# Reshaping a minibinder against a CpaF/VirB11 family protein

The binder covered a patch on a CpaF/VirB11 family protein from Enterobacterales, made of an exposed β-strand, neighboring loops and a short helix. Hydrophobic side chains filled the middle of this surface, with arginines along its rim.

Target sequence: GDMPRFMEKAVEYGKTIFIVGETGSGKTTYMKTLLHSIPRHLRLTTIEDNPEIRFYHHTNYVHLFYPADAGDNAIITPGRLIRANYRMNPDRMLLAEIRGQEAWDALKIVGSGHEGLMTSLHAGSPEECIEGLIDRCYENPDCRNMPFDVLLRKVLKSVDVIVSIDIHGDIRRMSDVYFKP

Starting binder, 67 residues: RKSRIFIKFKKPIVLPIEFNDDDEDEEDLEWKKETAEIIIEIFKQASKNSKDVEVEFVYYDGGIYKR

Predicted starting complex, target first:
Amino acid sequence: GDMPRFMEKAVEYGKTIFIVGETGSGKTTYMKTLLHSIPRHLRLTTIEDNPEIRFYHHTNYVHLFYPADAGDNAIITPGRLIRANYRMNPDRMLLAEIRGQEAWDALKIVGSGHEGLMTSLHAGSPEECIEGLIDRCYENPDCRNMPFDVLLRKVLKSVDVIVSIDIHGDIRRMSDVYFKP
Amino acid sequence: RKSRIFIKFKKPIVLPIEFNDDDEDEEDLEWKKETAEIIIEIFKQASKNSKDVEVEFVYYDGGIYKR
Repeated sequence: GDMPRFMEKAVEYGKTIFIVGETGSGKTTYMKTLLHSIPRHLRLTTIEDNPEIRFYHHTNYVHLFYPADAGDNAIITPGRLIRANYRMNPDRMLLAEIRGQEAWDALKIVGSGHEGLMTSLHAGSPEECIEGLIDRCYENPDCRNMPFDVLLRKVLKSVDVIVSIDIHGDIRRMSDVYFKP
Repeated sequence: RKSRIFIKFKKPIVLPIEFNDDDEDEEDLEWKKETAEIIIEIFKQASKNSKDVEVEFVYYDGGIYKR
């Protein structure tokens, strides 16, 4: 029906979009299909450990990479690259996947007024995405003593759309969608 | 055509930044240049804190990074 068009508009208008699903569900492939809806002239950054995001119709982009084995003690971490985006000030930030404490860095950049974050996360539903984001934020020392209700409110304020992706046979499809009221 | 900056750890080599330098808009080219300088600064600071990191900047076309 109209859901693909809604997602295209969400991307065009700079909504914060989380794409969730299990490993192998096609989250990254789905994210790539949404790139076409980003206005051509915008300044784009990508943050990924494996170079998968490619632009065929956009020229105003910068790809940022970090080592595949980047743990919390790595010299170059996804959190550091997210924090660099404060200074870079792109129109859109594409974070290939949130896996750990960089979740807090991503929420902070959205909370500072940056629009159009698009990222993915391993979760089976929009509710699991919210819980997973909170869990990953608590891995960040900055959040260790933050009250749960404060962090939950921050997450709910920051996320505009959560899309669950699964595979039924050979068909990739949306199973759940959350929209911020 | 693309410009790439490689940061060479003792091994393996990491590809920290890539951008398209064909942009005709002067302000957008400056934004990309400023972005590269920010990333270079971050990596230089990180390398000062690690004895196992050596930083070398190499353009995508196999040359040394230039501006």

The binder's second strand paired with the target strand running from Tyr61 to Tyr66, while its helix stretched from target Arg43 toward Met88, Ala84 and Ile76. All structures and effects described here were predicted by models, and none was tested experimentally. Each candidate was built on the baseline, meaning the best design up to that point, and compared with it.

## 1. p.Phe19Tyr, p.Trp31Tyr and p.Phe43Met

Binder Phe19 rested on target Val62, and Phe43 on target Ile76. Binder Trp31 lay against target Arg43, Thr45, Asn60, Val62 and Pro90, and hydrogen-bonded to the Met88 backbone.

This candidate was predicted to be a worse binder. It could not be placed reliably on the target, so its contacts were unknown. Changing three aromatic residues may have disturbed too much packing, but none could be blamed individually.

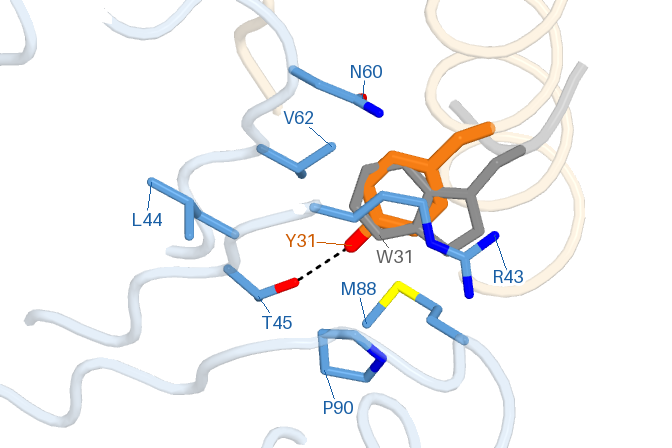
The p.Trp31Tyr site near target Arg43, Val62, Met88 and Pro90, with the old side chain gray, the new one orange and target residues blue. In every panel, a dashed line is a polar contact in that particular model; only those that persist from model to model count as bonds in the text.

## 2. p.Glu41Gln and p.Phe43Asn

Both sites lay in the binder's helix, where Glu41 formed a salt bridge with target Arg87 and Phe43 touched target Ile76.

The variant's predicted affinity sank below the baseline. Again, no trustworthy bound arrangement emerged. Glutamine lacks the charge for a salt bridge and asparagine is a poor partner for isoleucine, so either could have contributed.

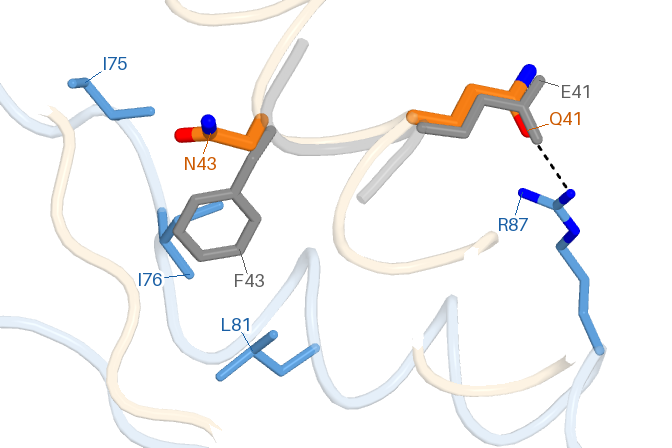
p.Phe43Asn and p.Glu41Gln with target Ile75, Ile76, Leu81 and Arg87.

## 3. p.Thr35Ser and p.Ile42Glu

In the same helix, Thr35 contacted target Val62 and Met88, and Ile42 leaned on target Ala84.

Following these substitutions, predicted binding was enhanced, and the candidate became the baseline. Ser35 retained only the Met88 contact. Glu42 still reached Ala84 and added salt bridges to target Arg80 and Arg87, while binder Ala46 settled against Arg80. An acid between two arginines offered a plausible explanation, although the serine's share was not separated.

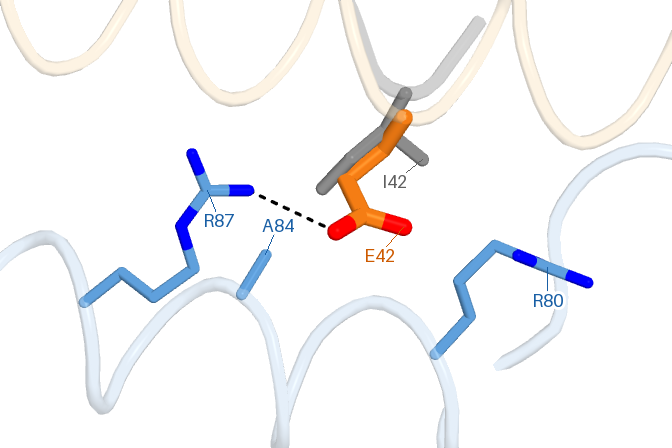
p.Ile42Glu with target Arg80, Ala84 and Arg87.

## 4. p.Pro16Leu

Pro16, in the binder's second strand, made a backbone hydrogen bond with target Phe65.

The prediction marked this as a better binder, and Leu16 was carried forward. It kept the hydrogen bond and laid its side chain on Phe65. Nearby, binder Leu15 gained contact with target Leu81 and binder Glu18 with target His63, though binder Ile17 left target Val62. Leucine probably helped both by covering the aromatic ring and by fitting a strand better than proline does.

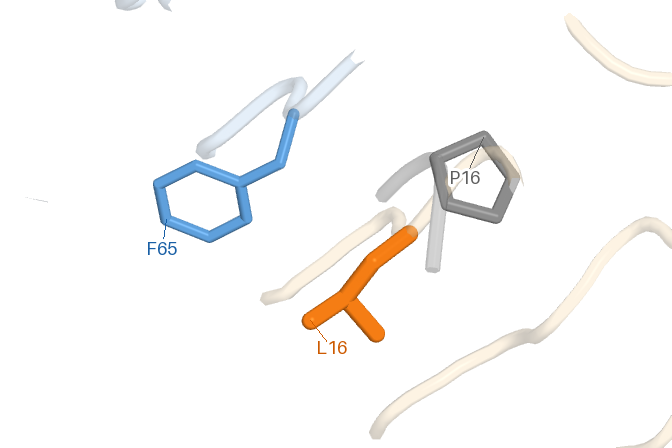
p.Pro16Leu beside target Phe65.

## 5. p.Val14Ala, p.Lys32Ile and p.Ile39Ala

Val14, on the binder's strand, only grazed target Phe65, Pro67 and Ile76. In the helix, Lys32 hydrogen-bonded to the target's Thr59 backbone and lay on Asn60 and Val62, while Ile39 contacted target Leu64 and Met88.

Computed affinity rose above the baseline, and all three substitutions were kept. Ile32 preserved the packing without the hydrogen bond, and both alanines made only faint contact. Binder Asn20 and Asp23 now hydrogen-bonded to target Thr59, and binder Trp31 exchanged target Asn60 and Tyr61 for Leu44. The smaller side chains may have let the binder settle differently, but no single cause was isolated.

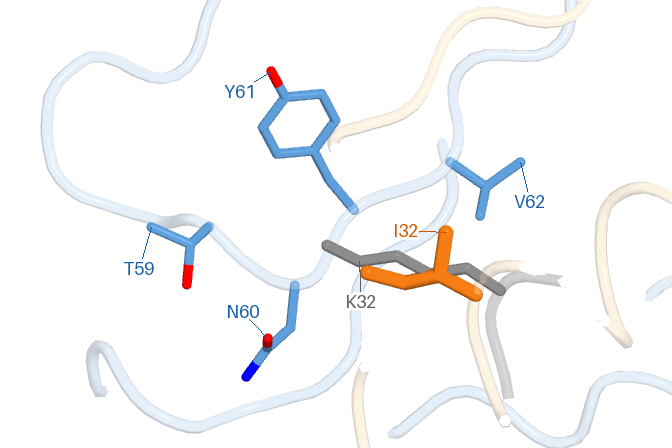
p.Lys32Ile with target Thr59, Asn60, Tyr61 and Val62.

## 6. p.Gln45Glu and p.Ser50Glu

Neither Gln45 in the binder's helix nor Ser50 in the following loop touched the target consistently.

With these substitutions, predicted binding was reduced. Glu45 stayed clear of the target, Glu50 brushed target Ile75, and binder Leu15 gained contact with target Ile76. Neither new charge found a partner across the interface, but the contacts did not explain the decline.

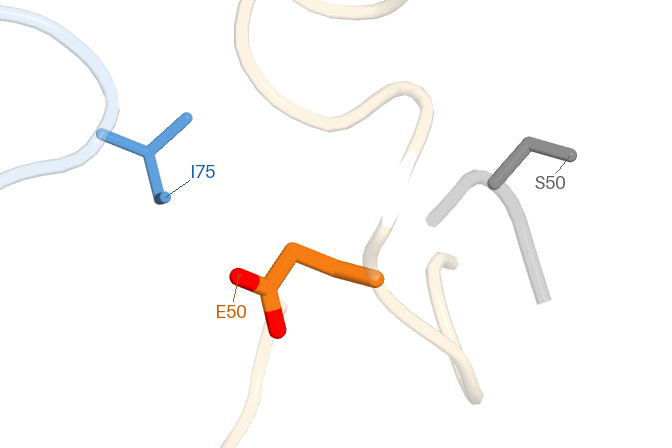
p.Ser50Glu near target Ile75, with the old binder laid onto the new pose.

## 7. p.Glu24Val

Glu24, in the loop before the binder's helix, had no lasting contact with the target.

This was predicted to be a roughly neutral change, and the baseline stood. Val24 reached target Thr59, but binder Asp23 lost its hydrogen bond to that residue and binder Ile32 left target Asn60. The gain and losses may have cancelled.

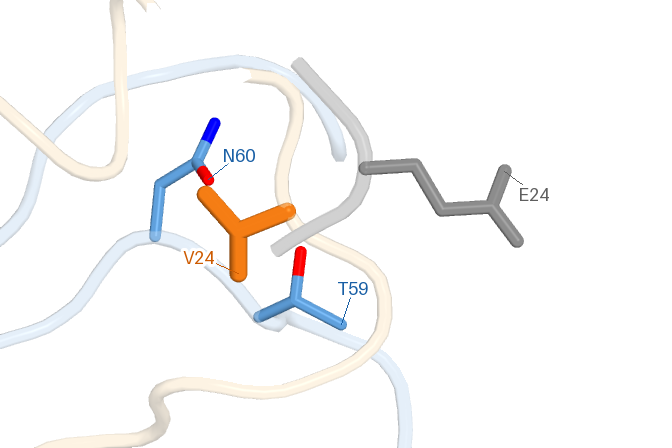
p.Glu24Val with target Thr59 and Asn60.

## 8. p.Leu15Tyr, p.Trp31Gln and p.Glu42Gln

Binder Leu15 touched target Leu81. Binder Trp31 spanned target Arg43, Leu44, Thr45, Val62 and Pro90 and bonded to the Met88 backbone. Binder Glu42 lay on target Ala84 and formed a salt bridge with Arg80.

The variant's predicted affinity fell far below the baseline. Tyr15 contacted target Phe65 instead of Leu81. Gln31 managed only contact with Arg43 and a hydrogen bond to target Asn60, while Gln42 kept Ala84 but lost Arg80. Binder Asp28 also lost its salt bridge to target Arg43. Removing a broad ring and an ion pair together probably accounted for much of the drop.

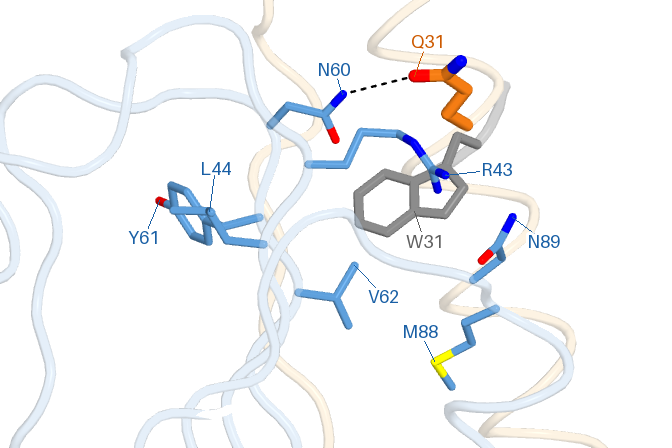
p.Trp31Gln with target Arg43, Leu44, Asn60, Val62 and Met88.

## 9. p.Phe9Leu, p.Ala14Arg and p.Asp23Glu

In the binder's loops, Phe9 rested on target Ile75 and Asp23 hydrogen-bonded to target Thr59. On its strand, Ala14 skimmed target Pro67 and Ile76.

After these substitutions, modelled binding was weaker. Leu9 and Glu23 kept their predecessors' contacts, and Arg14 only brushed target Phe65 and Pro67. So similar an interface offered no clear reason for the result.

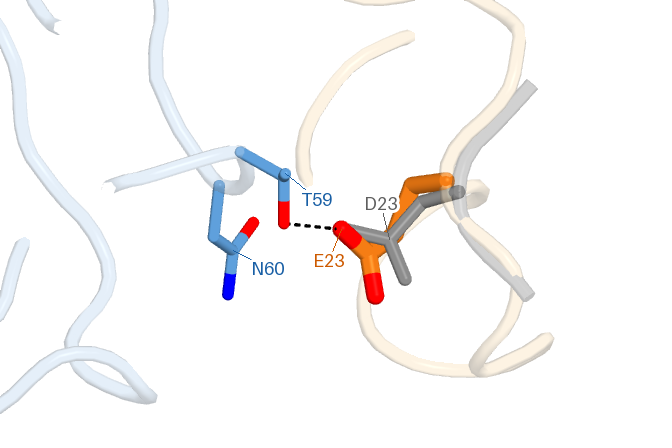
p.Asp23Glu with target Thr59 and Asn60.

## 10. p.Ala14Asp and p.Leu16Ile

Binder Ala14 sat at the fringe near target Pro67 and Ile76, while Leu16 held target Phe65 through both backbone and side chain.

The pair was predicted to make a better binder and became the baseline. Ile16 kept both interactions, and Asp14 remained peripheral. Binder Lys11 now lay on target Pro67 and formed a salt bridge with Asp69, and binder Glu18 reached Phe65, although the Asn20 hydrogen bond and Ile32's contact with target Asn60 disappeared. β-branched isoleucine may have steadied the strand, and the aspartate may have helped position Lys11.

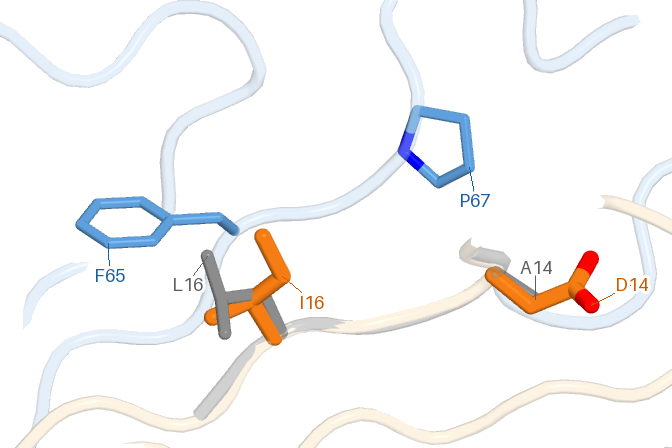
p.Leu16Ile and p.Ala14Asp with target Phe65 and Pro67.

## 11. p.Glu42Asp

Binder Glu42 paired with target Arg80 while lying against Ala84.

The variant's computed affinity dropped far below the baseline. Asp42 kept the salt bridge and packed against Arg80, but no longer touched Ala84. Binder Lys11 also left target Pro67, and binder Ala46 left target Ile75. Charge alone was apparently insufficient: glutamate's extra methylene probably let it reach both partners comfortably.

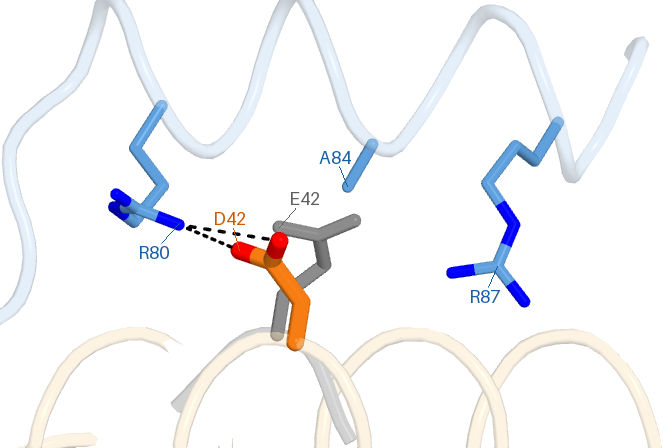
p.Glu42Asp with target Arg80, Ala84 and Arg87.

## 12. p.Ser3Lys, p.Asp14Ala and p.Ile16Leu

Ser3, in the binder's first strand, made no regular target contact. Binder Asp14 grazed target Tyr66, Pro67 and Ile76, and Ile16 bonded to and covered target Phe65.

Following these substitutions, predicted binding was reduced. The three positions kept much the same contacts, but binder Lys11 lost target Pro67 and Asp69, and binder Glu18 lost Phe65. Undoing candidate 10 thus removed the contacts it had added, suggesting an indirect role for that pair, though Lys3 could also have mattered.

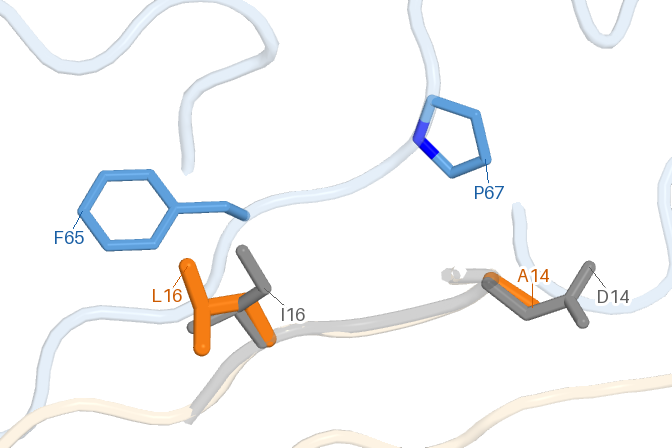
p.Ile16Leu and p.Asp14Ala with target Phe65 and Pro67.

## 13. p.Ile17Thr

Ile17 projected from the binder's pairing strand onto target Leu64.

This candidate was predicted to be a much worse binder. Thr17 hydrogen-bonded to the target's His63 backbone but gave up Leu64, and binder Phe43 lost target Ile75. Threonine is also β-branched, so the likelier problem was its smaller, more polar side chain in a hydrophobic site. The new hydrogen bond evidently did not compensate.

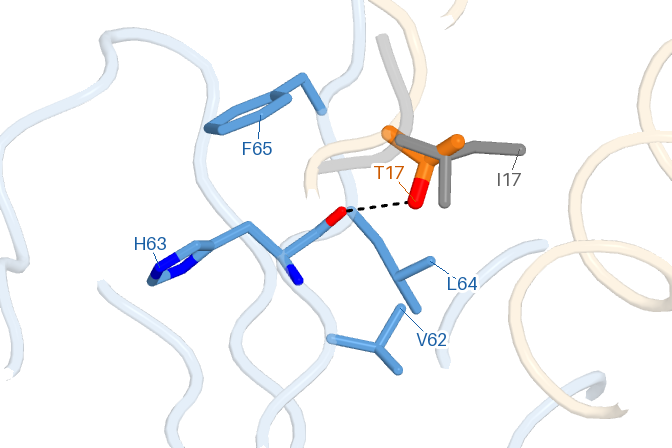
p.Ile17Thr with target Val62, His63, Leu64 and Phe65.

## 14. p.Ile16Leu and p.Ser50Glu

Binder Ile16 engaged target Phe65, whereas Ser50 had no stable partner on the target.

Predicted affinity sank below the baseline. Leu16 kept both Phe65 interactions and Glu50 found no steady contact, but binder Glu18 again lost Phe65. This was consistent with a preference for isoleucine at 16. However, Glu50 had also appeared in the weaker candidate 6, so the cause remained ambiguous.

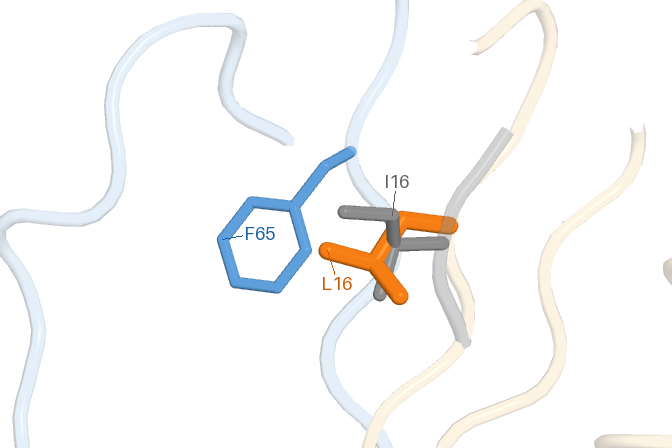
p.Ile16Leu beside target Phe65.

## 15. p.Lys11Ser and p.Phe43Trp

Binder Lys11 lay on target Pro67 and paired with Asp69, while binder Phe43 covered target Ile75 and Ile76.

With these changes, computed binding was diminished. Ser11 made no lasting contact, whereas Trp43 still touched both isoleucines. Losing the lysine's reach and charge was the simplest explanation, though the larger ring may also have fitted less well.

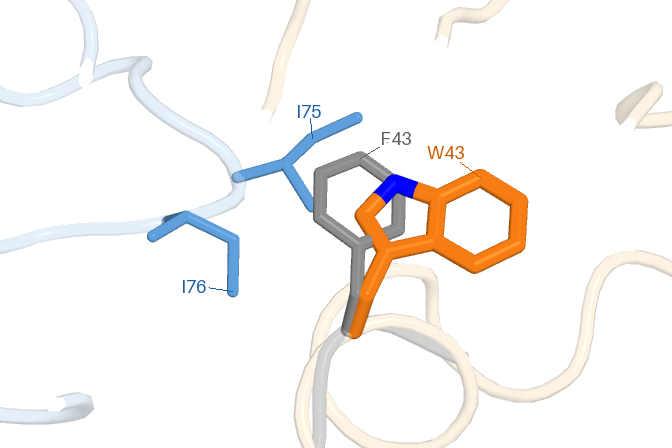
p.Phe43Trp with target Ile75 and Ile76.

## 16. p.Ala39Ser

Ala39, in the binder's helix, lightly touched target Leu64 and Met88.

The prediction was for a far worse binder. Ser39 made the same faint contacts, while binder Lys11 left target Pro67 and binder Asn20 traded packing on target Thr59 for a backbone hydrogen bond. These shifts hardly explained so large an effect. A hydroxyl in nonpolar surroundings may have been costly, and serine favors helices less than alanine does.

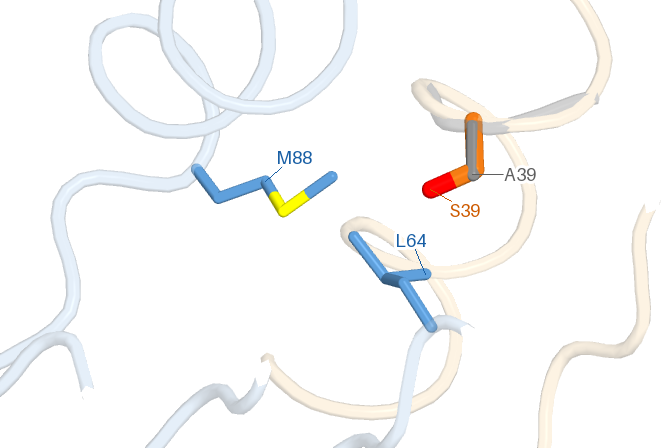
p.Ala39Ser with target Leu64 and Met88.

## 17. p.Asp14Val, p.Glu27Asp and p.Asn49Asp

Binder Asp14 skimmed target Tyr66, Pro67 and Ile76. Glu27, in the helix, grazed target Arg43, and Asn49, in a loop, had no consistent target contact.

The variant's modelled affinity fell well below the baseline, by a large margin. The new residues remained peripheral, but binder Lys11 lost both target Pro67 and Asp69, and binder Trp31 lost target Tyr61. As in candidate 12, Lys11 disengaged when Asp14 was replaced, hinting at a supporting role without establishing one.

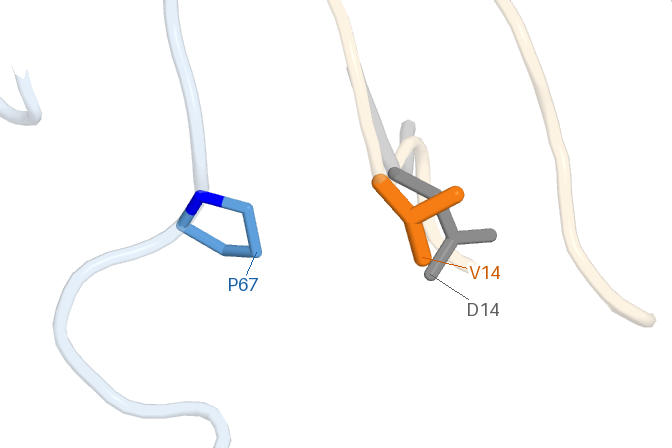
p.Asp14Val near target Pro67.

## 18. p.Phe9Leu, p.Glu18Tyr and p.Ile38Tyr

Binder Phe9 touched target Ile75. Binder Glu18 paired with the target's His63 backbone and lay across His63 and Phe65, while Ile38 contacted target Arg87 and Met88.

Following these substitutions, predicted binding was greatly reduced. Leu9 and Tyr38 kept the same partners, and Tyr18 retained His63 but exchanged Phe65 for target Tyr61. Binder Lys11 lost both its contacts despite the presence of Asp14, and binder Trp31 left Tyr61. The bulky rings may have displaced the binder, though the three effects could not be separated.

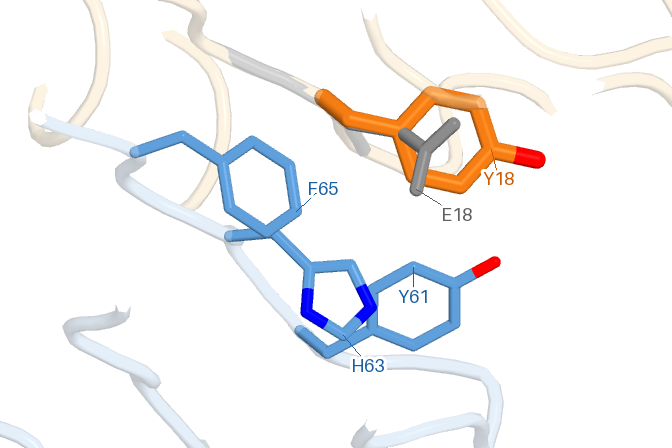
p.Glu18Tyr with target Tyr61, His63 and Phe65.

## The final design and the target's preferences

Candidate 10 was the best overall, with a confidently modelled interface and far better predicted binding than the start. It carried p.Val14Asp, p.Pro16Ile, p.Lys32Ile, p.Thr35Ser, p.Ile39Ala and p.Ile42Glu.

Final sequence: RKSRIFIKFKKPIDLIIEFNDDDEDEEDLEWIKESAEIAIEEFKQASKNSKDVEVEFVYYDGGIYKR

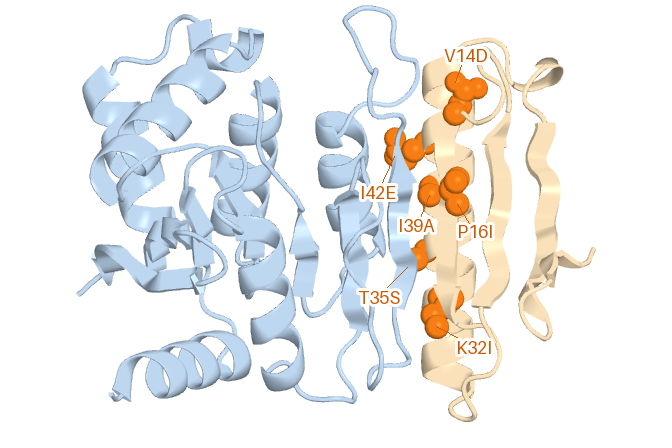
The final complex, with the target pale blue, the binder pale orange and side chains that differ from the start as orange spheres.

The predictions favored a binder strand paired through positions 16 and 18 with the backbone of target Phe65 and His63. They favored an aliphatic residue at 16, possibly isoleucine over leucine, and isoleucine at 17 against target Leu64. In the helix, the best design kept Trp31 spread between target Arg43 and Pro90, Phe43 on target Ile75 and Ile76, and a small nonpolar residue at 39. The two aromatics were only ever replaced alongside other residues, so their individual importance was less certain.

At the rim, the predictions favored complementary charges with enough reach, most clearly binder Glu42 against target Arg80 and Ala84. Binder Asp28, Glu41 and Lys11 paired with target Arg43, Arg87 and Asp69, respectively. The clearest things to avoid were a hydroxyl side chain at binder position 17 or 39 and a shorter acid at 42, each of which alone sharply weakened predicted binding.